# Mutations in a minibinder against a dipicolinic acid synthetase subunit

The surface covered by this binder is a run of loops and helix ends, with arginines along one side and a patch of prolines and alanines on the other. It belongs to a putative dipicolinic acid synthetase, A subunit, from Bacillota, a protein linked to making the dipicolinic acid stored in bacterial spores. The binder is a minibinder of 86 residues. Every structure and every verdict here was computed from a modelled interface, and none was measured.

Target sequence: MEWNSFGVIGGDQRQIALAESMAADGYTVYAYGFDKAAELKGVRPAELRDLALVCDTIVLPLPVTRDGQHLNTPLGSELIPLDEEFAQLMRNRRVFGGMMDRLYQTSELWQEIDTRDYFAREELAVRNAALTAEGSIEIAMKEYPGAIGKSRCLVAGFGRIGKALAHMLRGLGARVSVSARRPEDFAWIEVYGYEPVHTGSICQKEQYDIIFNTIPARVFTRRVLSAIPTDTILIDLASAPGGVDTEAAEKLGIHVIPALSLPGKAAPKAAGEVIKGTIYNMMEE

Starting binder sequence: MDIDKVREIMESLPGAELLEGTDIFEIEDLLINVVSADGSDSGAQVVLYADDPDPDERALSLARDRIEALRENGINVSDVSEEFYR

Predicted complex (target, then binder):
């Protein structure tokens, strides 16, 4: 199927970048819910009802909603309720959105609408993890007074972010250690040229200049933190509740830098391109 | 949240081991972390973590048993999140 028109409704700077990029690809793009932002290049503003009637494909933000009641529109001055009327407007459209579970609870009509959750796609998660890793290195460069090259870096965790981050740090010449718990992960860590560390033994004997935590569990307890030099940079990439006992860190004088939402903060244009590419992949399937 | 009570409850069921030096329990490749809800004594958050996108169903079942045990023993589990292949 050839895609002739997109309607981008709400979102942040990532959705602006997405809309402008789709327009630069030669698609007709309409937007609503961005009246607090500067004019979107190559994008046609439209009222919600008109946009929903004209466009064959609708793009909703990531997350679609923060409260389960209204569309996520941080750059729009008007609230958009996620009610039966909203769902009715989306009928007979192909609807893409990010983290759509709470949207589905707002109307039974969503069961009859062609909806696709682009946040469920692995390629989006991997590409976002790379942007997160890049953003965390930017923070490290600002906070660490030495060069990343030859520095001792610990990456706690060997998931998507941990893999991307270790790779980039090695590319900068860092001495990379990676924590994991499974023998197969230790094998891959060694194959890639990093030093494996068991997650339960972090910082027991080794000292680091920079630590990046990707594990969303309290691995950095008071005991672990007490072994860390006060001039070590600890960047916590884990979502709430985080991986660090922040109360203990404060008392011990350990500087913990929380680093959340990095793709949108550090690289909104790139994050918009990741979402666009994911939607294009899903449309070809 | 009474961390000693949480630990006792978590240890009351077989198949999980305390990760040394932490309050995190391990079921095979799955980690279970119970923390106080942000800025509140009213609830606990449970985080299930794995480096594998598809943790073993047995491990997930054991984790769910622990969440239920916490609730049965008066712990207000206000949020449960799954962070697989993070």
């Amino acid at each position: 199927m050839e895609w002739n028109s997109f309607g981008v409704i709400g979102g942040d700077q990532r959705q602006i970048a997405l809309a402008e990029s789709m327009a630069a690809d030669g698609y007709t793009v309409y937007a609503y819910g961005f009246d607090k932002a500067a004019e979107l290049k190559g994008v046609r503003p439209a009222e919600l009802r008109d946009l929903a009637l004209v466009c064959d494909t609708i793009v909703l933000p990531l997350p679609v909603t923060r409260d389960g009641q209204h569309l996520n529109t941080p750059l729009g001055s008007e609230l958009i309720p996620l009610d039966e009327e909203f769902a009715q407007l989306m009928r007979n459209r192909r609807v893409f959105g990010g983290m759509m579970d709470r949207l589905y609870q707002t109307s039974e009509l969503w069961q009859e609408i062609d909806t696709r959750d682009y946040f469920a796609r692995e390629e989006l998660a991997v590409r976002n993890a790379a942007l997160t890793a890049e953003g965390s290195i930017e923070i490290a460069m600002k906070e660490y007074p030495g060069a990343i090259g030859k520095s001792r870096c610990l990456v706690a965790g060997f998931g998507r972010i941990g893999k991307a981050l270790a790779h980039m740090l090695r590319g900068l010449g860092a001495r990379v250690s990676v924590s994991a718990r499974r023998p197969e992960d230790f094998a891959w860590i060694e194959v890639y040229g990093y030093e494996p560390v068991h997650t339960g033994s972090i910082c027991q004997k080794e000292q680091y200049d920079i630590i990046f935590n990707t594990i969303p569990a309290r691995v950095f307890t008071r005991r672990v933190l007490s072994a860390i030099p006060t001039d070590t940079i600890l960047i916590d990439l884990a979502s709430a509740p985080g991986g660090v006992d922040t109360e203990a860190a404060e008392k011990l004088g350990i500087h913990v830098i929380p680093a959340l939402s990095l793709p949108g903060k550090a690289a909104p244009k790139a994050a918009g391109e990741v979402i666009k590419g994911t939607i294009y992949n899903m449309m070809e399937e | 949240m009474d961390i000693d009570k949480v630990r006792e409850i978590m240890e009351s069921l077989p198949g999980a081991e305390l990760l040394e030096g932490t309050d995190i329990f391990e079921i095979e490749d799955l980690l279970i972390n119970v923390v106080s809800a942000d800025g509140s004594d009213s609830g606990a958050q449970v985080v299930l973590y794995a480096d594998d996108p598809d943790p073993d169903e047995r491990a997930l079942s054991l984790a769910r048993d622990r969440i239920e045990a916490l609730r049965e023993n008066g712990i207000n589990v206000s949020d449960v999140s799954e962070e697989f292949y993070r």

In the starting model, the binder's E26 formed a salt bridge with the target's R181, while D29 and D52 did the same with R182. Beside them, L19 lay against the target's G200. Across the strands, V47 rested on P216 and P241, Y49 on I215 and P216, and N33 on A217. At the binder's C-terminal end, Y85 packed against the target's E122, G159 and R160, and the backbone of R86 hydrogen-bonded with the backbone of R160 and I161. D51 sat near the target's D185, a pairing of like charges.

1. Computationally, the binder carrying N33→S, D52→Y and R86→E bound favorably compared with the current lead, here the starting design. S33 kept N33's contact with the target's A217. D52 gave up its salt bridge with R182, and Y52 packed against that arginine instead. R86 had paired through its backbone with R160 and I161; E86 made only light contact there. Elsewhere, D29 lost its salt bridge with R182 and D51 gained one with R181. Exchanging a positive for a negative charge near R160 probably helped, but the three mutations came together and cannot be ranked. All three were carried forward.

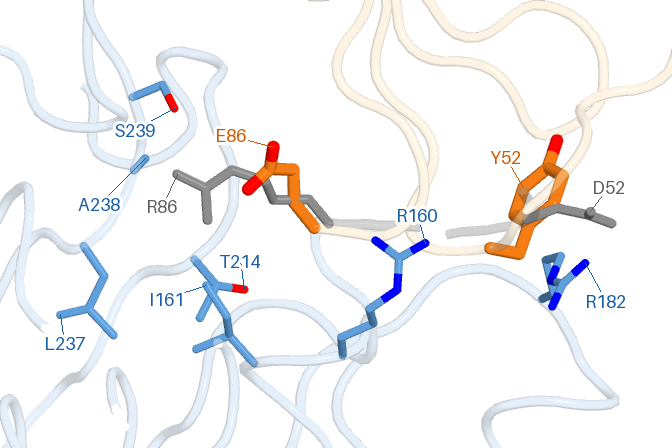
Close-up of R86→E and D52→Y, with the old side chains gray, the new ones orange and the target's R160, I161, R182, T214, L237, A238 and S239 blue. Throughout, dashed lines are the polar contacts of just the one model drawn; the text counts only contacts that most of the models share.

2. Carrying E83→L, the binder was predicted to form a stronger interaction with the target than the current lead did. E83, on the last strand, had lain against the target's P216, and L83 occupied the same place. The likely reason is polarity: a greasy leucine suits a proline better than a charged glutamate does. S33's contact with A217 dropped out of this model, evidently at no great cost. L83 joined the lead.

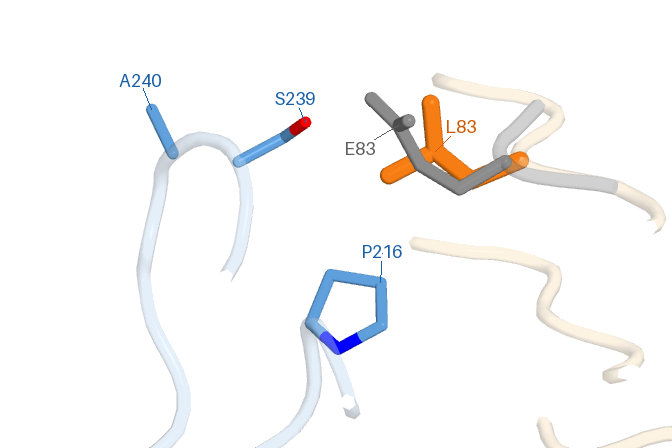
Close-up of E83→L, with the target's P216, S239 and A240.

3. The predicted effect of I27→Y was strongly unfavorable for binding. Residue 27 lies on the binder's first strand and touched no target residue in either form. Around it, T22 lost its contact with the target's T221, while L19 gained T199, S33 regained A217 and V35 reached R218. The contacts therefore do not explain so large a drop. I27 stayed.

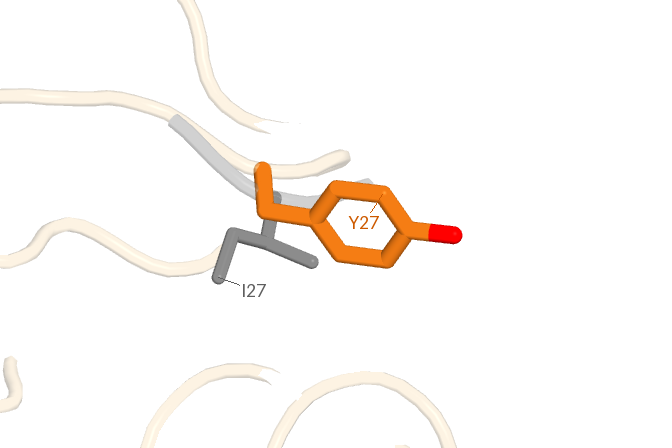
Close-up of I27→Y, where no target residue is close enough to be drawn.

4. The I24→A mutant's computed grip on the target was tighter than before. I24, in the loop before the first strand, had packed against the target's A217, R218 and V219; A24 only grazed A217 and R218. Its neighbors made up ground: D23 formed a backbone-to-backbone hydrogen bond with R218, L19 packed against R181, and T22 moved from T221 to V219. The smaller side chain may have made room for these contacts. A24 was kept.

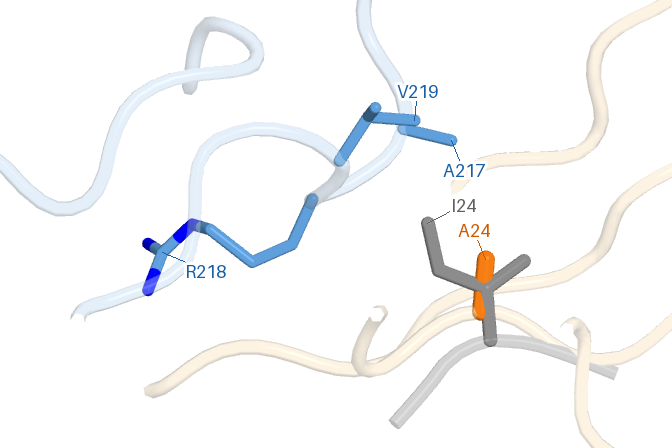
Close-up of I24→A, with the target's A217, R218 and V219.

5. Computationally, the binder carrying E28→I and E86→D bound far less favorably than the current lead. In that lead, E28 had no lasting contact with the target, whereas E86 shared a backbone-to-backbone hydrogen bond with I161 and another hydrogen bond with S239. The model of the double mutant was too uncertain to show what became of either position, so the contacts offer no explanation, and the loss cannot be assigned to one mutation. Both glutamates stayed.

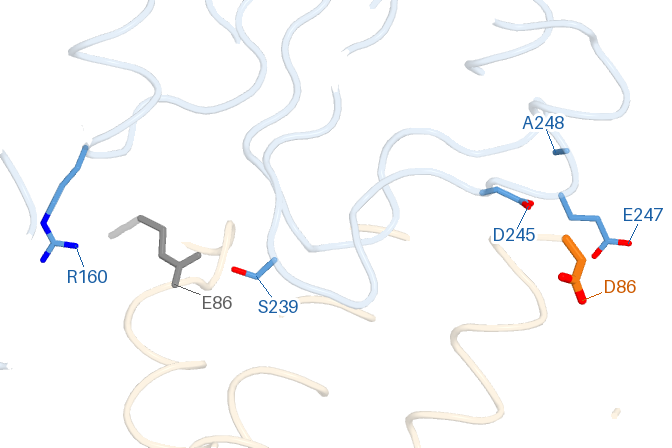
Close-up of E86→D, laid onto the earlier design's pose, with the target's R160, S239, D245, E247 and A248.

6. Carrying T22→W, S33→Y and L83→V, the binder was predicted to interact with the target much more weakly than the current lead. W22 added T199 and G200 to T22's contact with V219. S33 had packed on A217 while its side chain hydrogen-bonded to the backbone of R218; Y33 packed on both residues but lost that bond. V83 held P216 but not S239. L19 also came away from R181 and G200, and D23 lost its backbone pairing with R218. The bulk added at 22 and 33 may have pushed neighbors aside, though the three changes cannot be separated. None was kept.

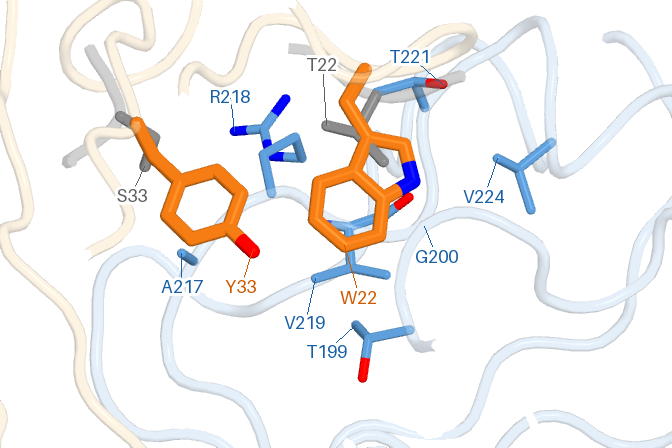
Close-up of T22→W and S33→Y, with the target's T199, G200, A217, R218, V219, T221 and V224.

7. The predicted effect of L19→F, L83→Y and F84→S together was strongly unfavorable for binding. F19 kept L19's contacts with the target's R181, T199 and G200 and added H198. Y83 still lay on P216 and S239, and its side chain gained a hydrogen bond to the backbone of A240. Residue 84 brushed R160 in both forms. Against those gains, D23 lost its hydrogen bond and packing with R218, and D29 no longer packed on R182. The larger ring at 19 may have disturbed the nearby loop, but this mutant cannot show which change did the harm. The lead was unchanged.

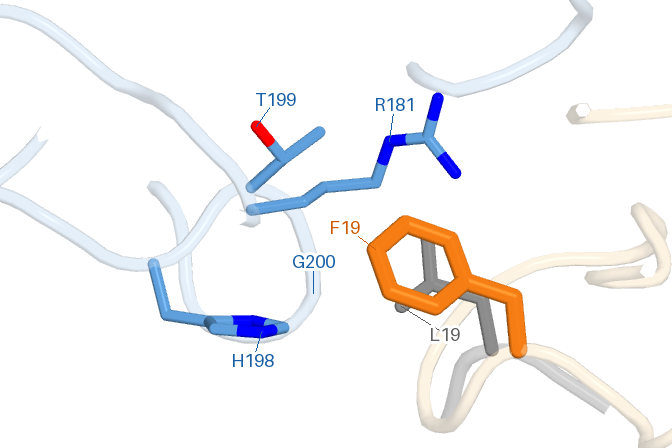
Close-up of L19→F, with the target's R181, H198, T199 and G200.

8. The I3→E, F84→Y mutant's computed grip on the target was tighter than before. Residue 3, on the first helix, met no target residue before or after, and residue 84 grazed R160 both times. The one contact reported lost was L31 against A217. Nothing at the interface explains the improvement, and the two mutations were not tested apart. Both were carried forward.

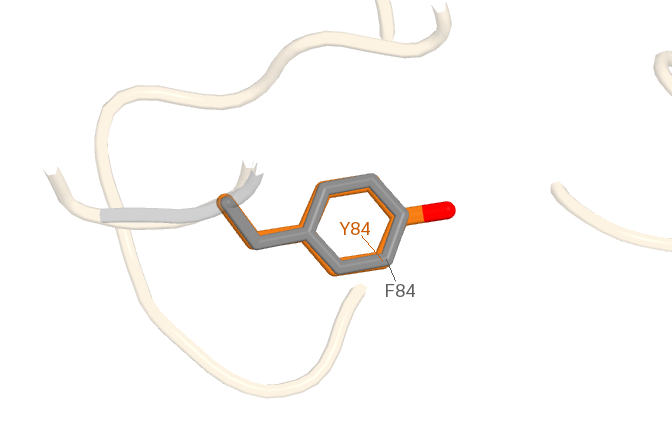
Close-up of F84→Y, where no target residue is close enough to be drawn.

9. Computationally, the binder carrying E28→Q and Y85→W bound far less favorably than the current lead. E28 had made slight contact with the target's R181, and Q28 made none. Y85 had packed on G159 and R160, with a backbone hydrogen bond to R160; W85 kept all of this and added E122. More contact at 85 thus came with a worse prediction. Losing a negative charge near R181 may have contributed, but the pair leaves the blame open. E28 and Y85 remained.

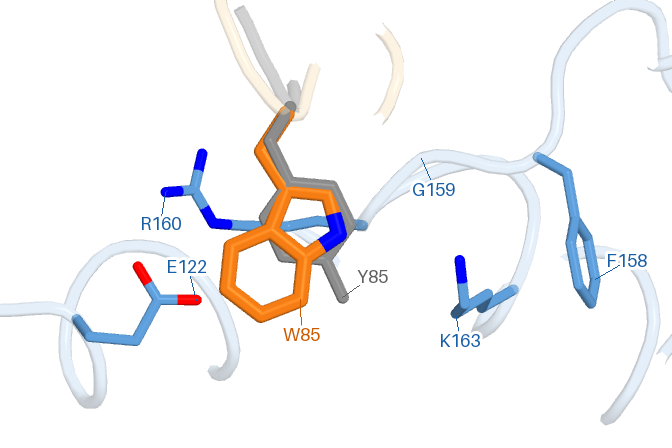
Close-up of Y85→W, with the target's E122, F158, G159, R160 and K163.

10. Carrying E86→R, the binder was predicted to interact with the target much more weakly than the current lead. R86 kept both of E86's hydrogen bonds, the backbone pairing with I161 and the bond to S239, and E26 additionally packed on R181. With those contacts intact, charge is the likeliest reason: a positive side chain returned to a region that holds the target's R160. E86 stayed.

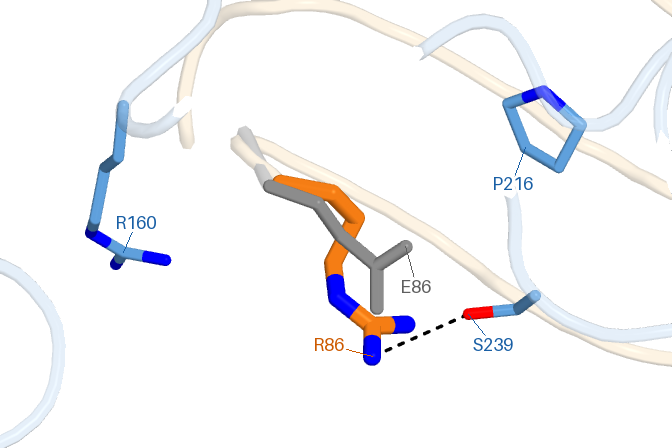
Close-up of E86→R, with the target's R160, P216 and S239.

11. The predicted effect of Q45→N was unfavorable for binding, by a plain but not extreme margin. Q45, on the third strand, had packed against the target's P241, and N45 made no steady contact. Asparagine is shorter than glutamine, which probably left it unable to cover the proline. Q45 was retained.

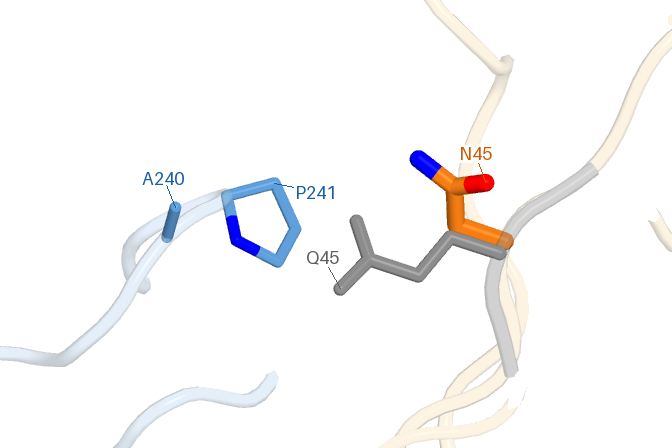
Close-up of Q45→N, with the target's A240 and P241.

12. The L31→Y mutant's computed grip on the target was much looser than before. L31 had packed on the target's R181; Y31 did so too and added a hydrogen bond to it. L19 gained T199, E26 packed on R181 and Y85 reached E122, while S33 lost A217. Most of the changes look like gains, so the contacts do not account for the size of the drop. L31 was kept.

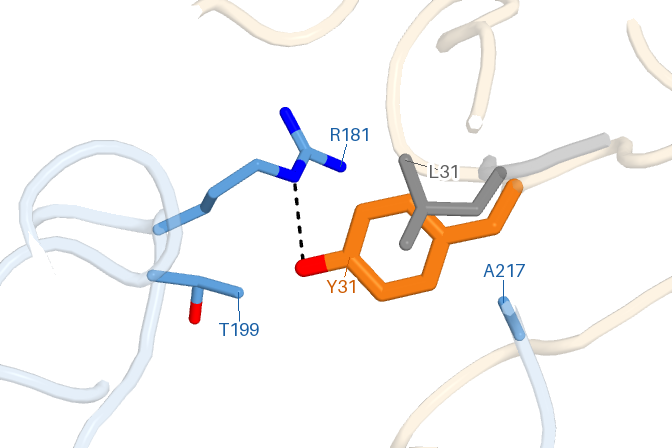
Close-up of L31→Y, with the target's R181, T199 and A217.

13. Computationally, the binder carrying L19→F alone bound unfavorably compared with the current lead, by a plain margin. L19 had packed on the target's R181 and G200, and F19 added H198 and T199. In exchange, D23 lost its backbone hydrogen bond with R218, and S33 lost A217. The ring was perhaps too large for the loop to settle around it. L19 stayed.

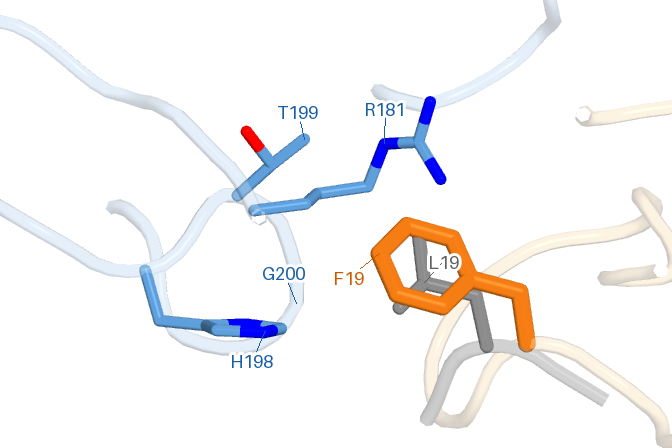
Close-up of L19→F, with the target's R181, H198, T199 and G200.

14. Carrying V47→D and D51→W, the binder was predicted to interact with the target much more weakly than the current lead. V47 had packed on P216 and P241, and D51 on F158, close to the like-charged D185. The mutant's model was too unsure to place either new side chain. A charge set against two prolines is a plausible cause, but this pair alone cannot settle it. Neither mutation was kept.

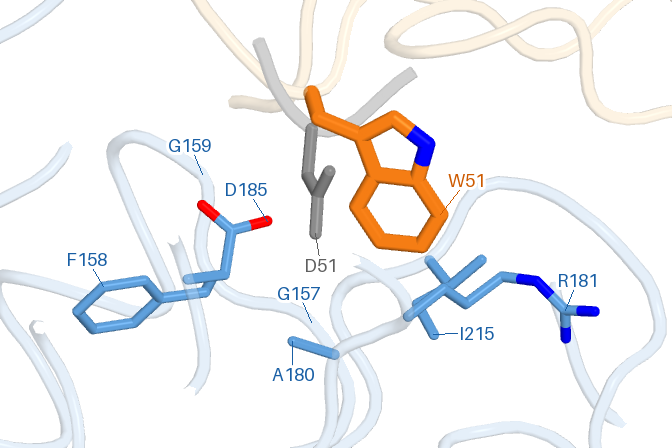
Close-up of D51→W, with the target's G157, F158, G159, A180, R181, D185 and I215.

15. The predicted effect of V47→D alone was strongly unfavorable for binding. V47's packing on the target's P216 and P241 shrank to a light touch, and Q45 lost P241 as well, while Y85 gained E122. A charged side chain is probably a poor match for this nonpolar patch. V47 remained.

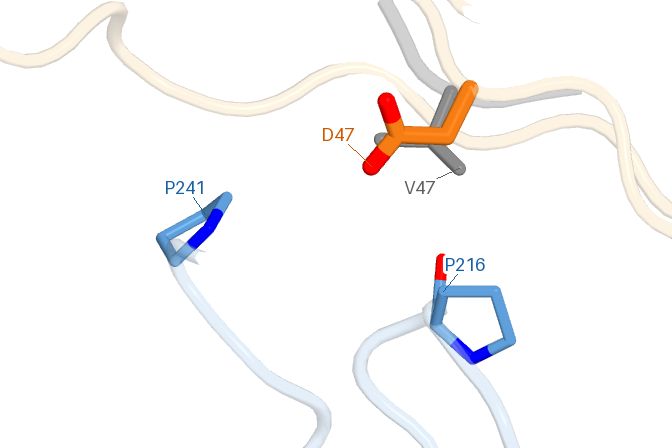
Close-up of V47→D, with the target's P216 and P241.

The best design overall was therefore the lead left by the I3→E, F84→Y mutant. It also carries N33→S, D52→Y, R86→E, E83→L and I24→A, and its predicted binding is far better than the starting design's.

Best design sequence: MDEDKVREIMESLPGAELLEGTDAFEIEDLLISVVSADGSDSGAQVVLYADYPDPDERALSLARDRIEALRENGINVSDVSELYYE

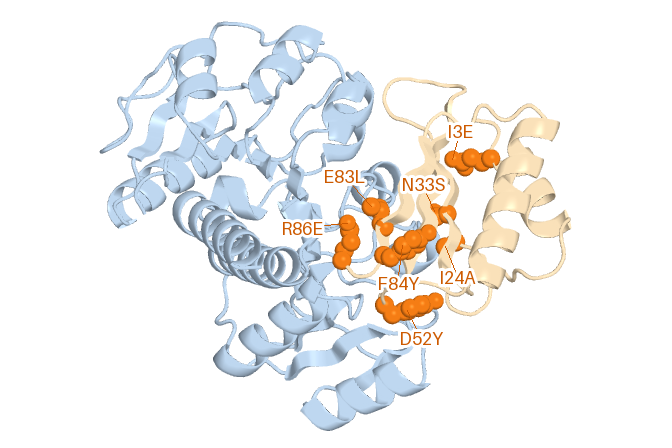
The whole complex, with the target in pale blue, the binder in pale orange and the side chains that differ from the start as orange spheres.

What this target wants, on these predictions, begins with its proline patch. Against P216 and P241, they favor valine at 47, glutamine at 45 and leucine at 83, and they count heavily against a charge at 47. Valine or tyrosine at 83 appeared only in poor combinations, so neither has been judged alone.

Near R160 and S239, the predictions favor glutamate at 86 over arginine. Along the arginine side, E26 keeps its salt bridge with R181, and Y52 packs on R182, though Y52's own share was never isolated. Y85 and E28 are best left alone for now, since their replacements were tried only in losing pairs.

The loop facing R181, G200 and R218 favors leucine at 19 and alanine at 24, with D23 free to pair through its backbone. Larger side chains are the main thing to avoid: phenylalanine at 19 and tyrosine at 27 or 31 each hurt the prediction alone, even where they added contacts. More contact was not a reliable sign of better predicted binding.